Researcher: The target is a bacterial polymerase beta nucleotidyltransferase domain-containing protein.

Target sequence: MNDAAIREYHARRDRELRQEREALRLEVLESAREAIRRSAPLFPAIRAVYLFGSLLKPERFRPDSDVDVAIDCDDIEVETPFCRKLEEALERDVDLRPRIGAVARAVEQGGELCHEREIPGP

Starting minibinder: QTAYEKLREEYERRKDSLSPEERAFVERFFALFVSKGYGGIAYPFSNNSDSPDIIEAKFHFRNVLRLIQ

This is the structural model for those sequences.
Amino acid sequence: MNDAAIREYHARRDRELRQEREALRLEVLESAREAIRRSAPLFPAIRAVYLFGSLLKPERFRPDSDVDVAIDCDDIEVETPFCRKLEEALERDVDLRPRIGAVARAVEQGGELCHEREIPGP
Amino acid sequence: QTAYEKLREEYERRKDSLSPEERAFVERFFALFVSKGYGGIAYPFSNNSDSPDIIEAKFHFRNVLRLIQ
Repeated sequence: MNDAAIREYHARRDRELRQEREALRLEVLESAREAIRRSAPLFPAIRAVYLFGSLLKPERFRPDSDVDVAIDCDDIEVETPFCRKLEEALERDVDLRPRIGAVARAVEQGGELCHEREIPGP
Repeated sequence: QTAYEKLREEYERRKDSLSPEERAFVERFFALFVSKGYGGIAYPFSNNSDSPDIIEAKFHFRNVLRLIQ
């Protein structure tokens, strides 16, 4: 087997793996948006929910990655049941964190707003 | 070792890297964890005792640990 054939085999396999991971990322991303859209309104104390991290970065999401979620919330007691609801919908771990400190900076640099509580108008 | 003692140990190791706002938030979660009665559960958790209460405690424990990390 010559060296050129070996390199081409590995190059093709690498492209296929990148494509598979990117397809997974996009699938999980759409599922996460949907899960947040359906679940967050069930918790009135939630003011806003953001996605961030590797899920939003092309080719950075791996099959064993958590979904990173940032939350603005009036009542910390809702965070755990909300996280559980998201994990059930996504069938994978969710790393739900308050949008403060380092998380707030990460959201500012590359987050996506997925839910914002509607404030009743005047 | 209790679940609370394990979480407190991890927090003391990381505390100086957290902002005052982050520390206040973690302390609120400690209070919540204790108020639900999970803080006295032995750590590491038994794998042979997956009652609904233990499952709930494991979930809360993991979530608090993530706030610290």

Modeller: All structures and binding outcomes here are computed, and none has been tested experimentally.

Researcher: Does E56Q+F59W+N63D leave binding unchanged?

Modeller: No, predicted binding falls sharply, and the binder has no reliable placement. In its third helix, E56 loses the charge that pairs with target R84. Tryptophan may crowd target T80 and C83, where F59 rests, and D63 adds a charge nearby.

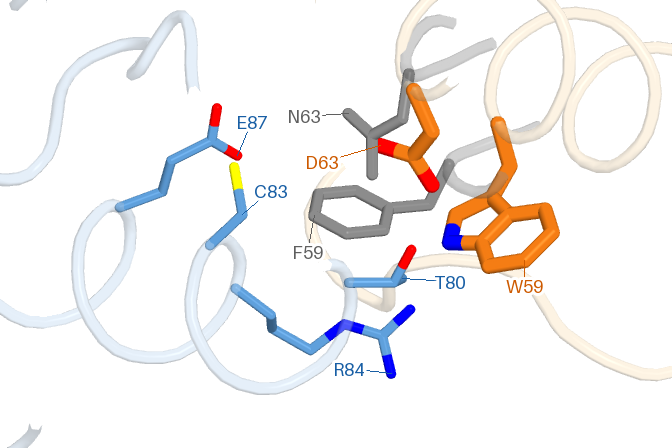
F59W and N63D overlaid on the earlier pose near target T80, C83 and R84, with old side chains gray, new ones orange and target residues blue. In every panel, a dashed line is a polar contact in that particular model; some don't hold up in repeat predictions, and the text doesn't count them.

Researcher: How does E21F+F29R+F59Q affect recognition of the target?

Modeller: Predicted recognition suffers badly, with no dependable pose. In the baseline, binder E21 meets target I100, F29 meets I76 and E79, and F59 covers the target helix. Making both phenylalanines polar probably sacrifices hydrophobic contact.

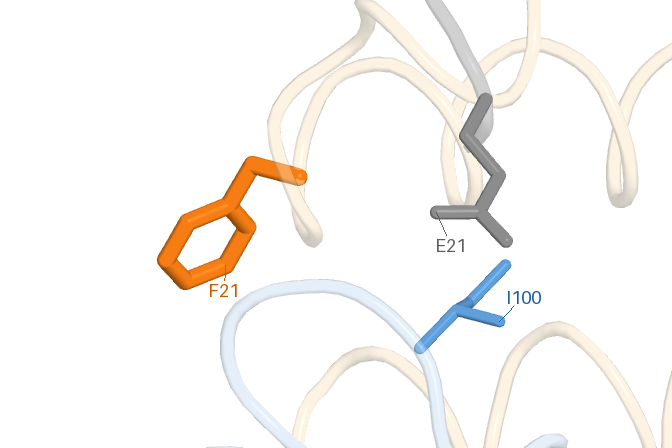
E21F overlaid on the earlier pose beside target I100.

Researcher: Which direction does affinity move with E22K+E56K?

Modeller: Steeply downward in the prediction, leaving the pose uncertain. Binder E22, in the second helix, hydrogen-bonds to the backbone of target A102, and E56 pairs with target R84. Both charges reverse, and K56 could repel that arginine.

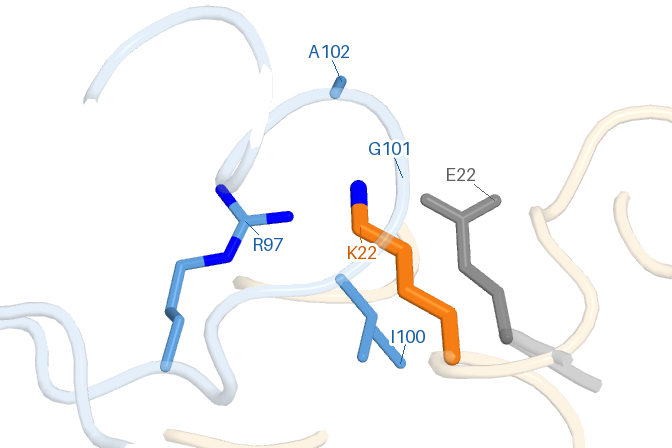
E22K overlaid on the earlier pose near target I100, G101 and A102.

Researcher: What is your best estimate for E22L+R28Q?

Modeller: It greatly weakens predicted binding, and no convincing pose emerges. Leucine cannot reproduce binder E22's side-chain hydrogen bond, while glutamine shortens R28, which lies against target I76. Either could matter.

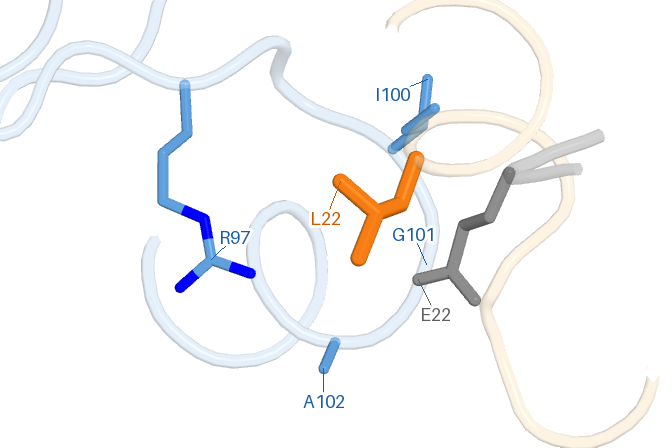
E22L overlaid on the earlier pose near target I100, G101 and A102.

Researcher: Does Q1M+L32F+F59L leave binding unchanged?

Modeller: No, modelled binding drops far, without a trustworthy pose. Binder Q1 makes no lasting contact, but L32 rests on target I76 and E77. Enlarging it while shrinking F59 may spoil the fit along that target helix.

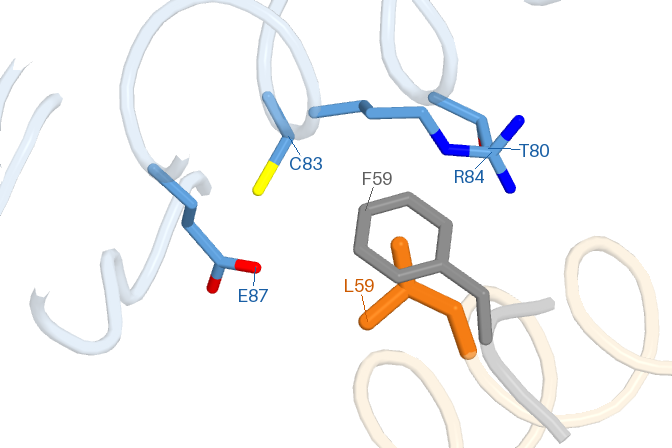
F59L overlaid on the earlier pose near target T80, C83 and R84.

Researcher: What does F29M+L32V+F59L do to recognition?

Modeller: Predicted recognition is much poorer, and the placement is unresolved. All three binder positions stay hydrophobic, but trimming them together may leave too little contact with the target helix from I76 to R84.

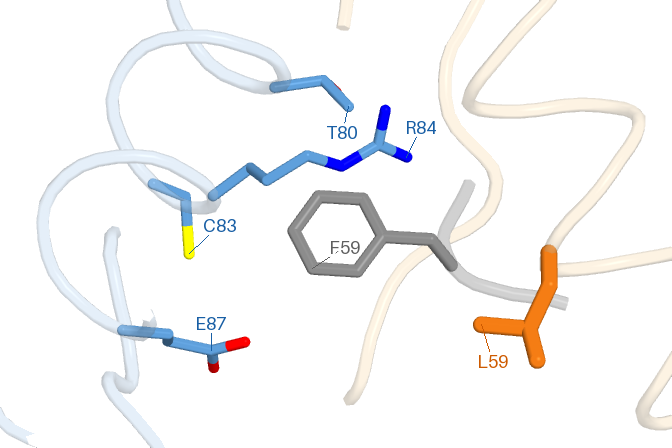
F59L overlaid on the earlier pose beside target T80, C83 and R84.

Researcher: Which way does affinity go with E56I+H60Q+R66Y?

Modeller: Far downward, as computed, again without a credible pose. Binder H60 leans on target T80, while R66 pairs with target D66 and hydrogen-bonds to the backbone of target V94. Removing the salt bridges of both E56 and R66 is a plausible cause.

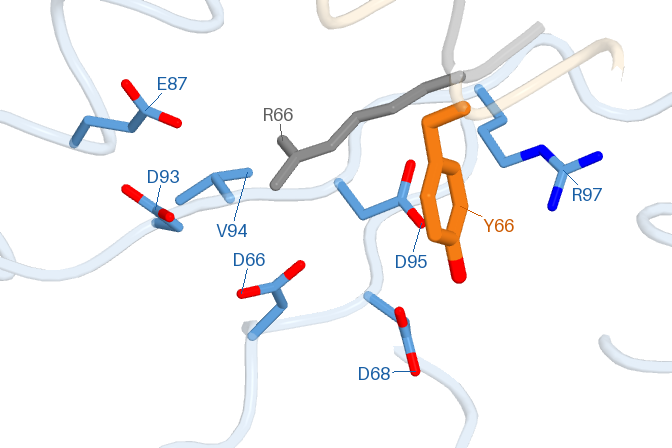
R66Y overlaid on the earlier pose near target D66, V94 and D95.

Researcher: Would you estimate that F25Y+I55A strengthens, weakens or preserves binding?

Modeller: It strengthens binding greatly, by this estimate, and becomes the baseline. Binder Y25 keeps the ring's contacts with target I76, P98 and I100 and adds a hydrogen bond to target E79. Binder H60 gains a bond to the I76 backbone, while F29 loosens from I76. Position 55 makes no lasting contact either way, so the hydroxyl is the likelier explanation, though it isn't isolated.

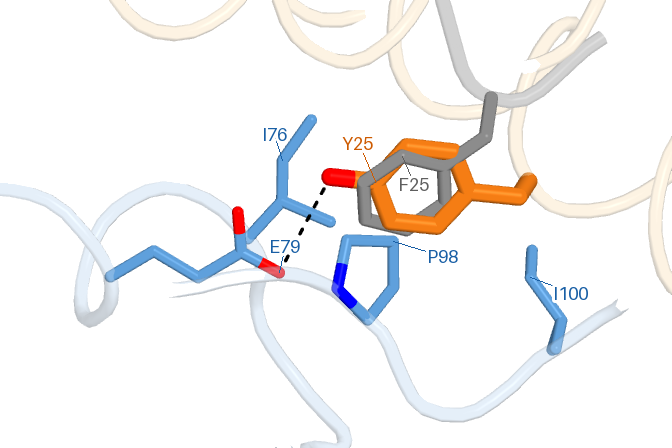
F25Y among target I76, E79, P98 and I100.

Researcher: Does Y25M+E56W leave binding unchanged?

Modeller: No, predicted binding plunges and the pose becomes unreliable. Methionine lacks binder Y25's ring and hydroxyl. Binder E56 now lies against target T80, near the like-charged E77, and tryptophan may be too bulky there.

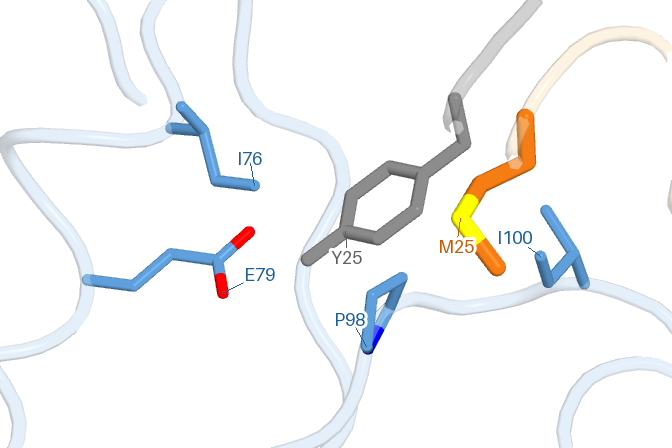
Y25M among target I76, E79, P98 and I100.

Researcher: Can you help me understand the effect of E22L+F29M+K36E?

Modeller: Recognition suffers heavily in the prediction, with no settled pose. Binder E22 and F29 only graze the target in this baseline, but K36 forms a salt bridge with target E77. Turning that attraction into repulsion is the clearest suspect.

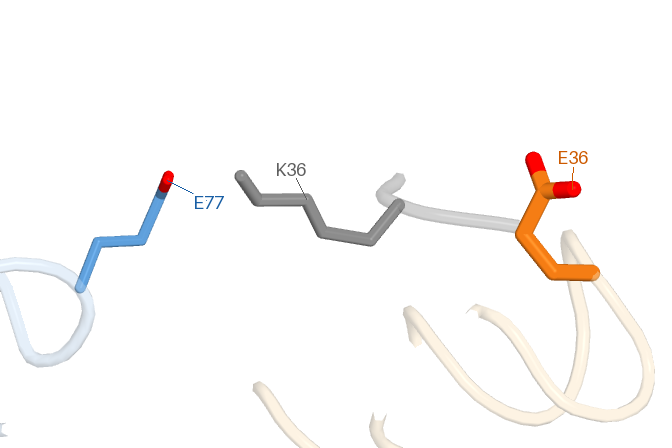
K36E overlaid on the earlier pose beside target E77.

Researcher: Where does affinity move with R28K+L32V+S35R?

Modeller: Upward in the prediction, so all three changes join the baseline. In the binder's second helix, R35 makes a salt bridge to target E77 that serine could not, which probably helps. V32 keeps leucine's contacts with target I76 and E77, while position 28 loses its faint touch on I76.

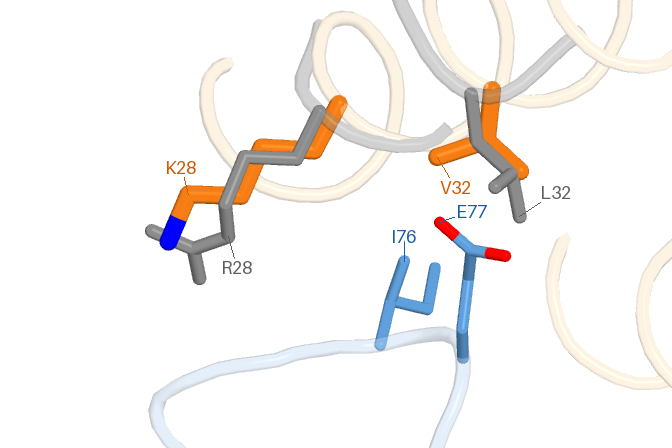
L32V and R28K near target I76 and E77.

Researcher: What is your estimate for F59L+R62K?

Modeller: It weakens predicted binding considerably. Binder K62 preserves arginine's salt bridge to target D95. The smaller L59 still meets target E79 and T80 but no longer reaches C83 or L96, which may contribute.

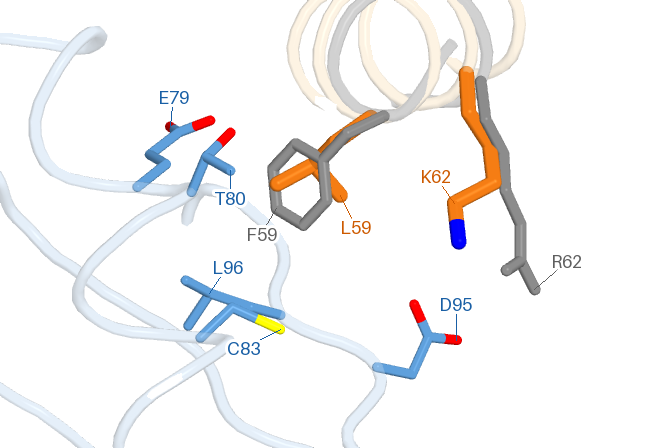
F59L and R62K near target E79, T80, C83, D95 and L96.

Researcher: Does P44E+F59L+R62K leave binding unchanged?

Modeller: No, computed binding is far below the baseline. Binder position 44 is in a loop without lasting target contact. L59 keeps target L96 this time but loses C83. Binder E21 leaves target I100, and H60's new hydrogen bond to target E79 apparently doesn't compensate.

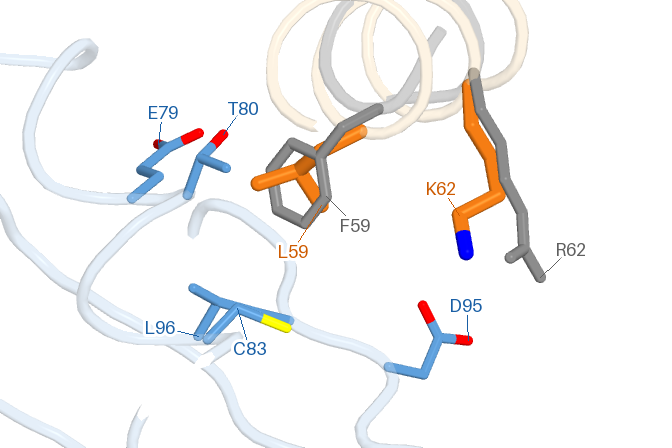
F59L and R62K beside target E79, T80, C83, D95 and L96.

Researcher: How is recognition affected by F29M+F59L+V64A?

Modeller: Predicted recognition improves, and this candidate becomes the baseline. Binder L59 again gives up target C83, M29 only brushes target I76, and A64 makes no lasting contact. Elsewhere, binder K28 settles against I76, while A55 and the backbone of D50 engage target R84. A small repositioning may explain the gain, so leucine's value at 59 seems to depend on the surrounding sequence.

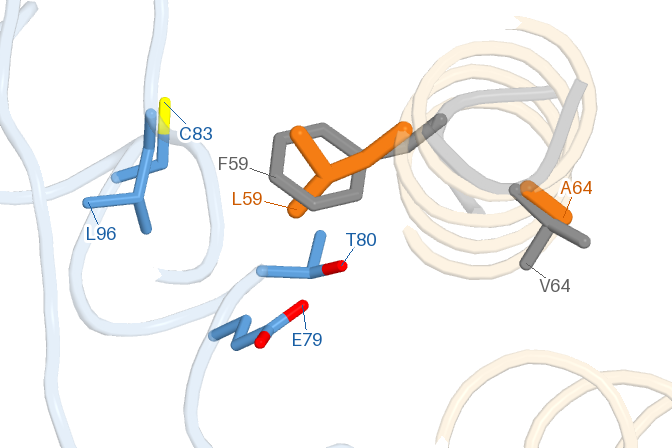
F59L and V64A with target E79, T80, C83 and L96.

Researcher: Which direction does affinity take with V26I+A42S+F61Y?

Modeller: Sharply downward, as modelled. None of these binder positions holds a target contact before or after, yet both new contacts with target R84 vanish, and L59 loses target L96. The slightly larger side chains may disturb how the binder's helices sit together.

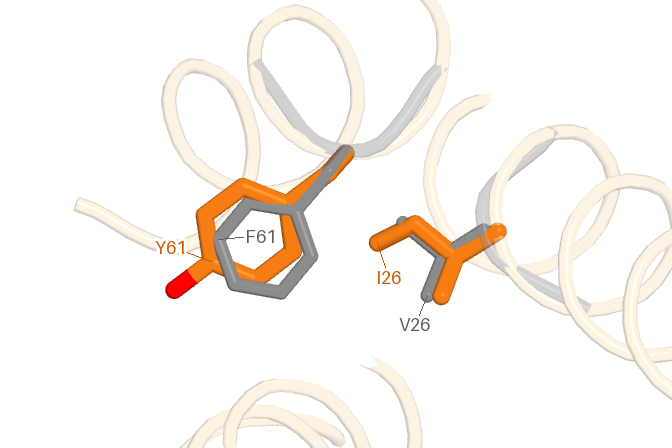
V26I and F61Y, with no target residue close enough to draw.

Researcher: Does M29F+R35S+G39P strengthen, weaken or preserve binding, by your estimate?

Modeller: It weakens predicted binding. Binder F29 meets target I76 more fully, but S35 forfeits the salt bridge to target E77, and proline may stiffen the loop at 39. K28's contact with target I76 also goes, as do those of D50 and A55 with target R84.

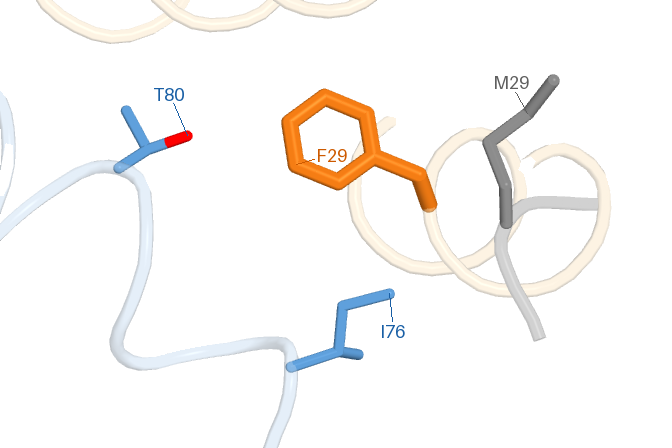
M29F near target I76 and T80.

Researcher: Does E9R+D50N+R62K leave binding unchanged?

Modeller: Yes, predicted binding is about the same, and the baseline stays. Binder position 9, in the first helix, has no lasting contact. N50 bonds to target R84 through its backbone, as D50 does, and K62 still pairs with target D95. Lysine at 62 therefore seems tolerable here, despite its earlier showing with F59L.

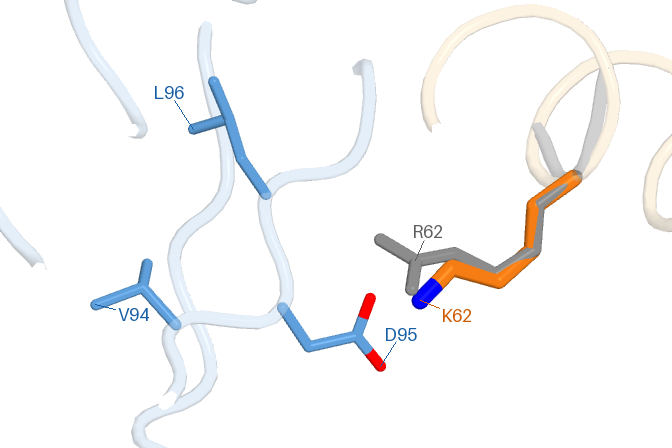
R62K beside target V94, D95 and L96.

Researcher: What does Y25V+E56H+R66D mean for recognition?

Modeller: Predicted recognition suffers severely, with no believable pose. Valine removes binder Y25's ring and its bond to target E79, and D66 puts a negative charge where binder R66 pairs with target D95. Any relief from removing binder E56's charge near target E77 appears insufficient.

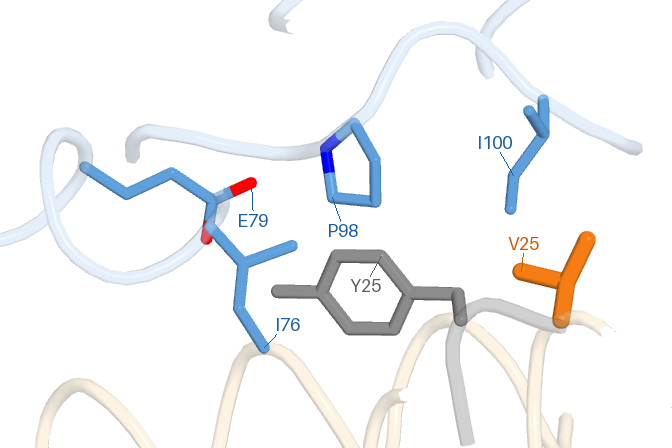
Y25V overlaid on the earlier pose among target I76, E79, P98 and I100.

Researcher: Which design is best overall?

Modeller: The one carrying F25Y+R28K+F29M+L32V+S35R+I55A+F59L+V64A. It is predicted to bind far better than the start, with a confidently modelled interface.

Final sequence: QTAYEKLREEYERRKDSLSPEERAYVEKMFAVFVRKGYGGIAYPFSNNSDSPDIAEAKLHFRNALRLIQ

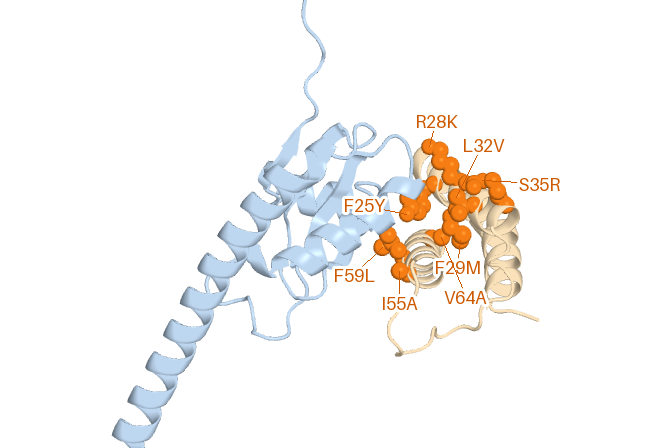
The final complex, with the target pale blue, the binder pale orange and side chains that differ from the start as orange spheres.

Researcher: What does this target want from a binder?

Modeller: The predictions favor tyrosine at binder position 25, covering target I76, P98 and I100 while hydrogen-bonding to E79. They favor positive side chains at binder 35 and 36 for target E77, and at 62 and 66 for target D95. Hydrophobic residues at binder 32 and 59 cover the target helix, with the best size depending on context. Binder H60 and N63 bond to the backbone of target I76 and L96, while A55 and the backbone at 50 meet target R84.

They disfavor candidates that lose the ring at binder 25, put acids at 36 or 66, or enlarge 26, 42 and 61 together. Every candidate replacing binder E22 or E56 also fares badly. Since changes always come in groups, each single-position preference remains an inference.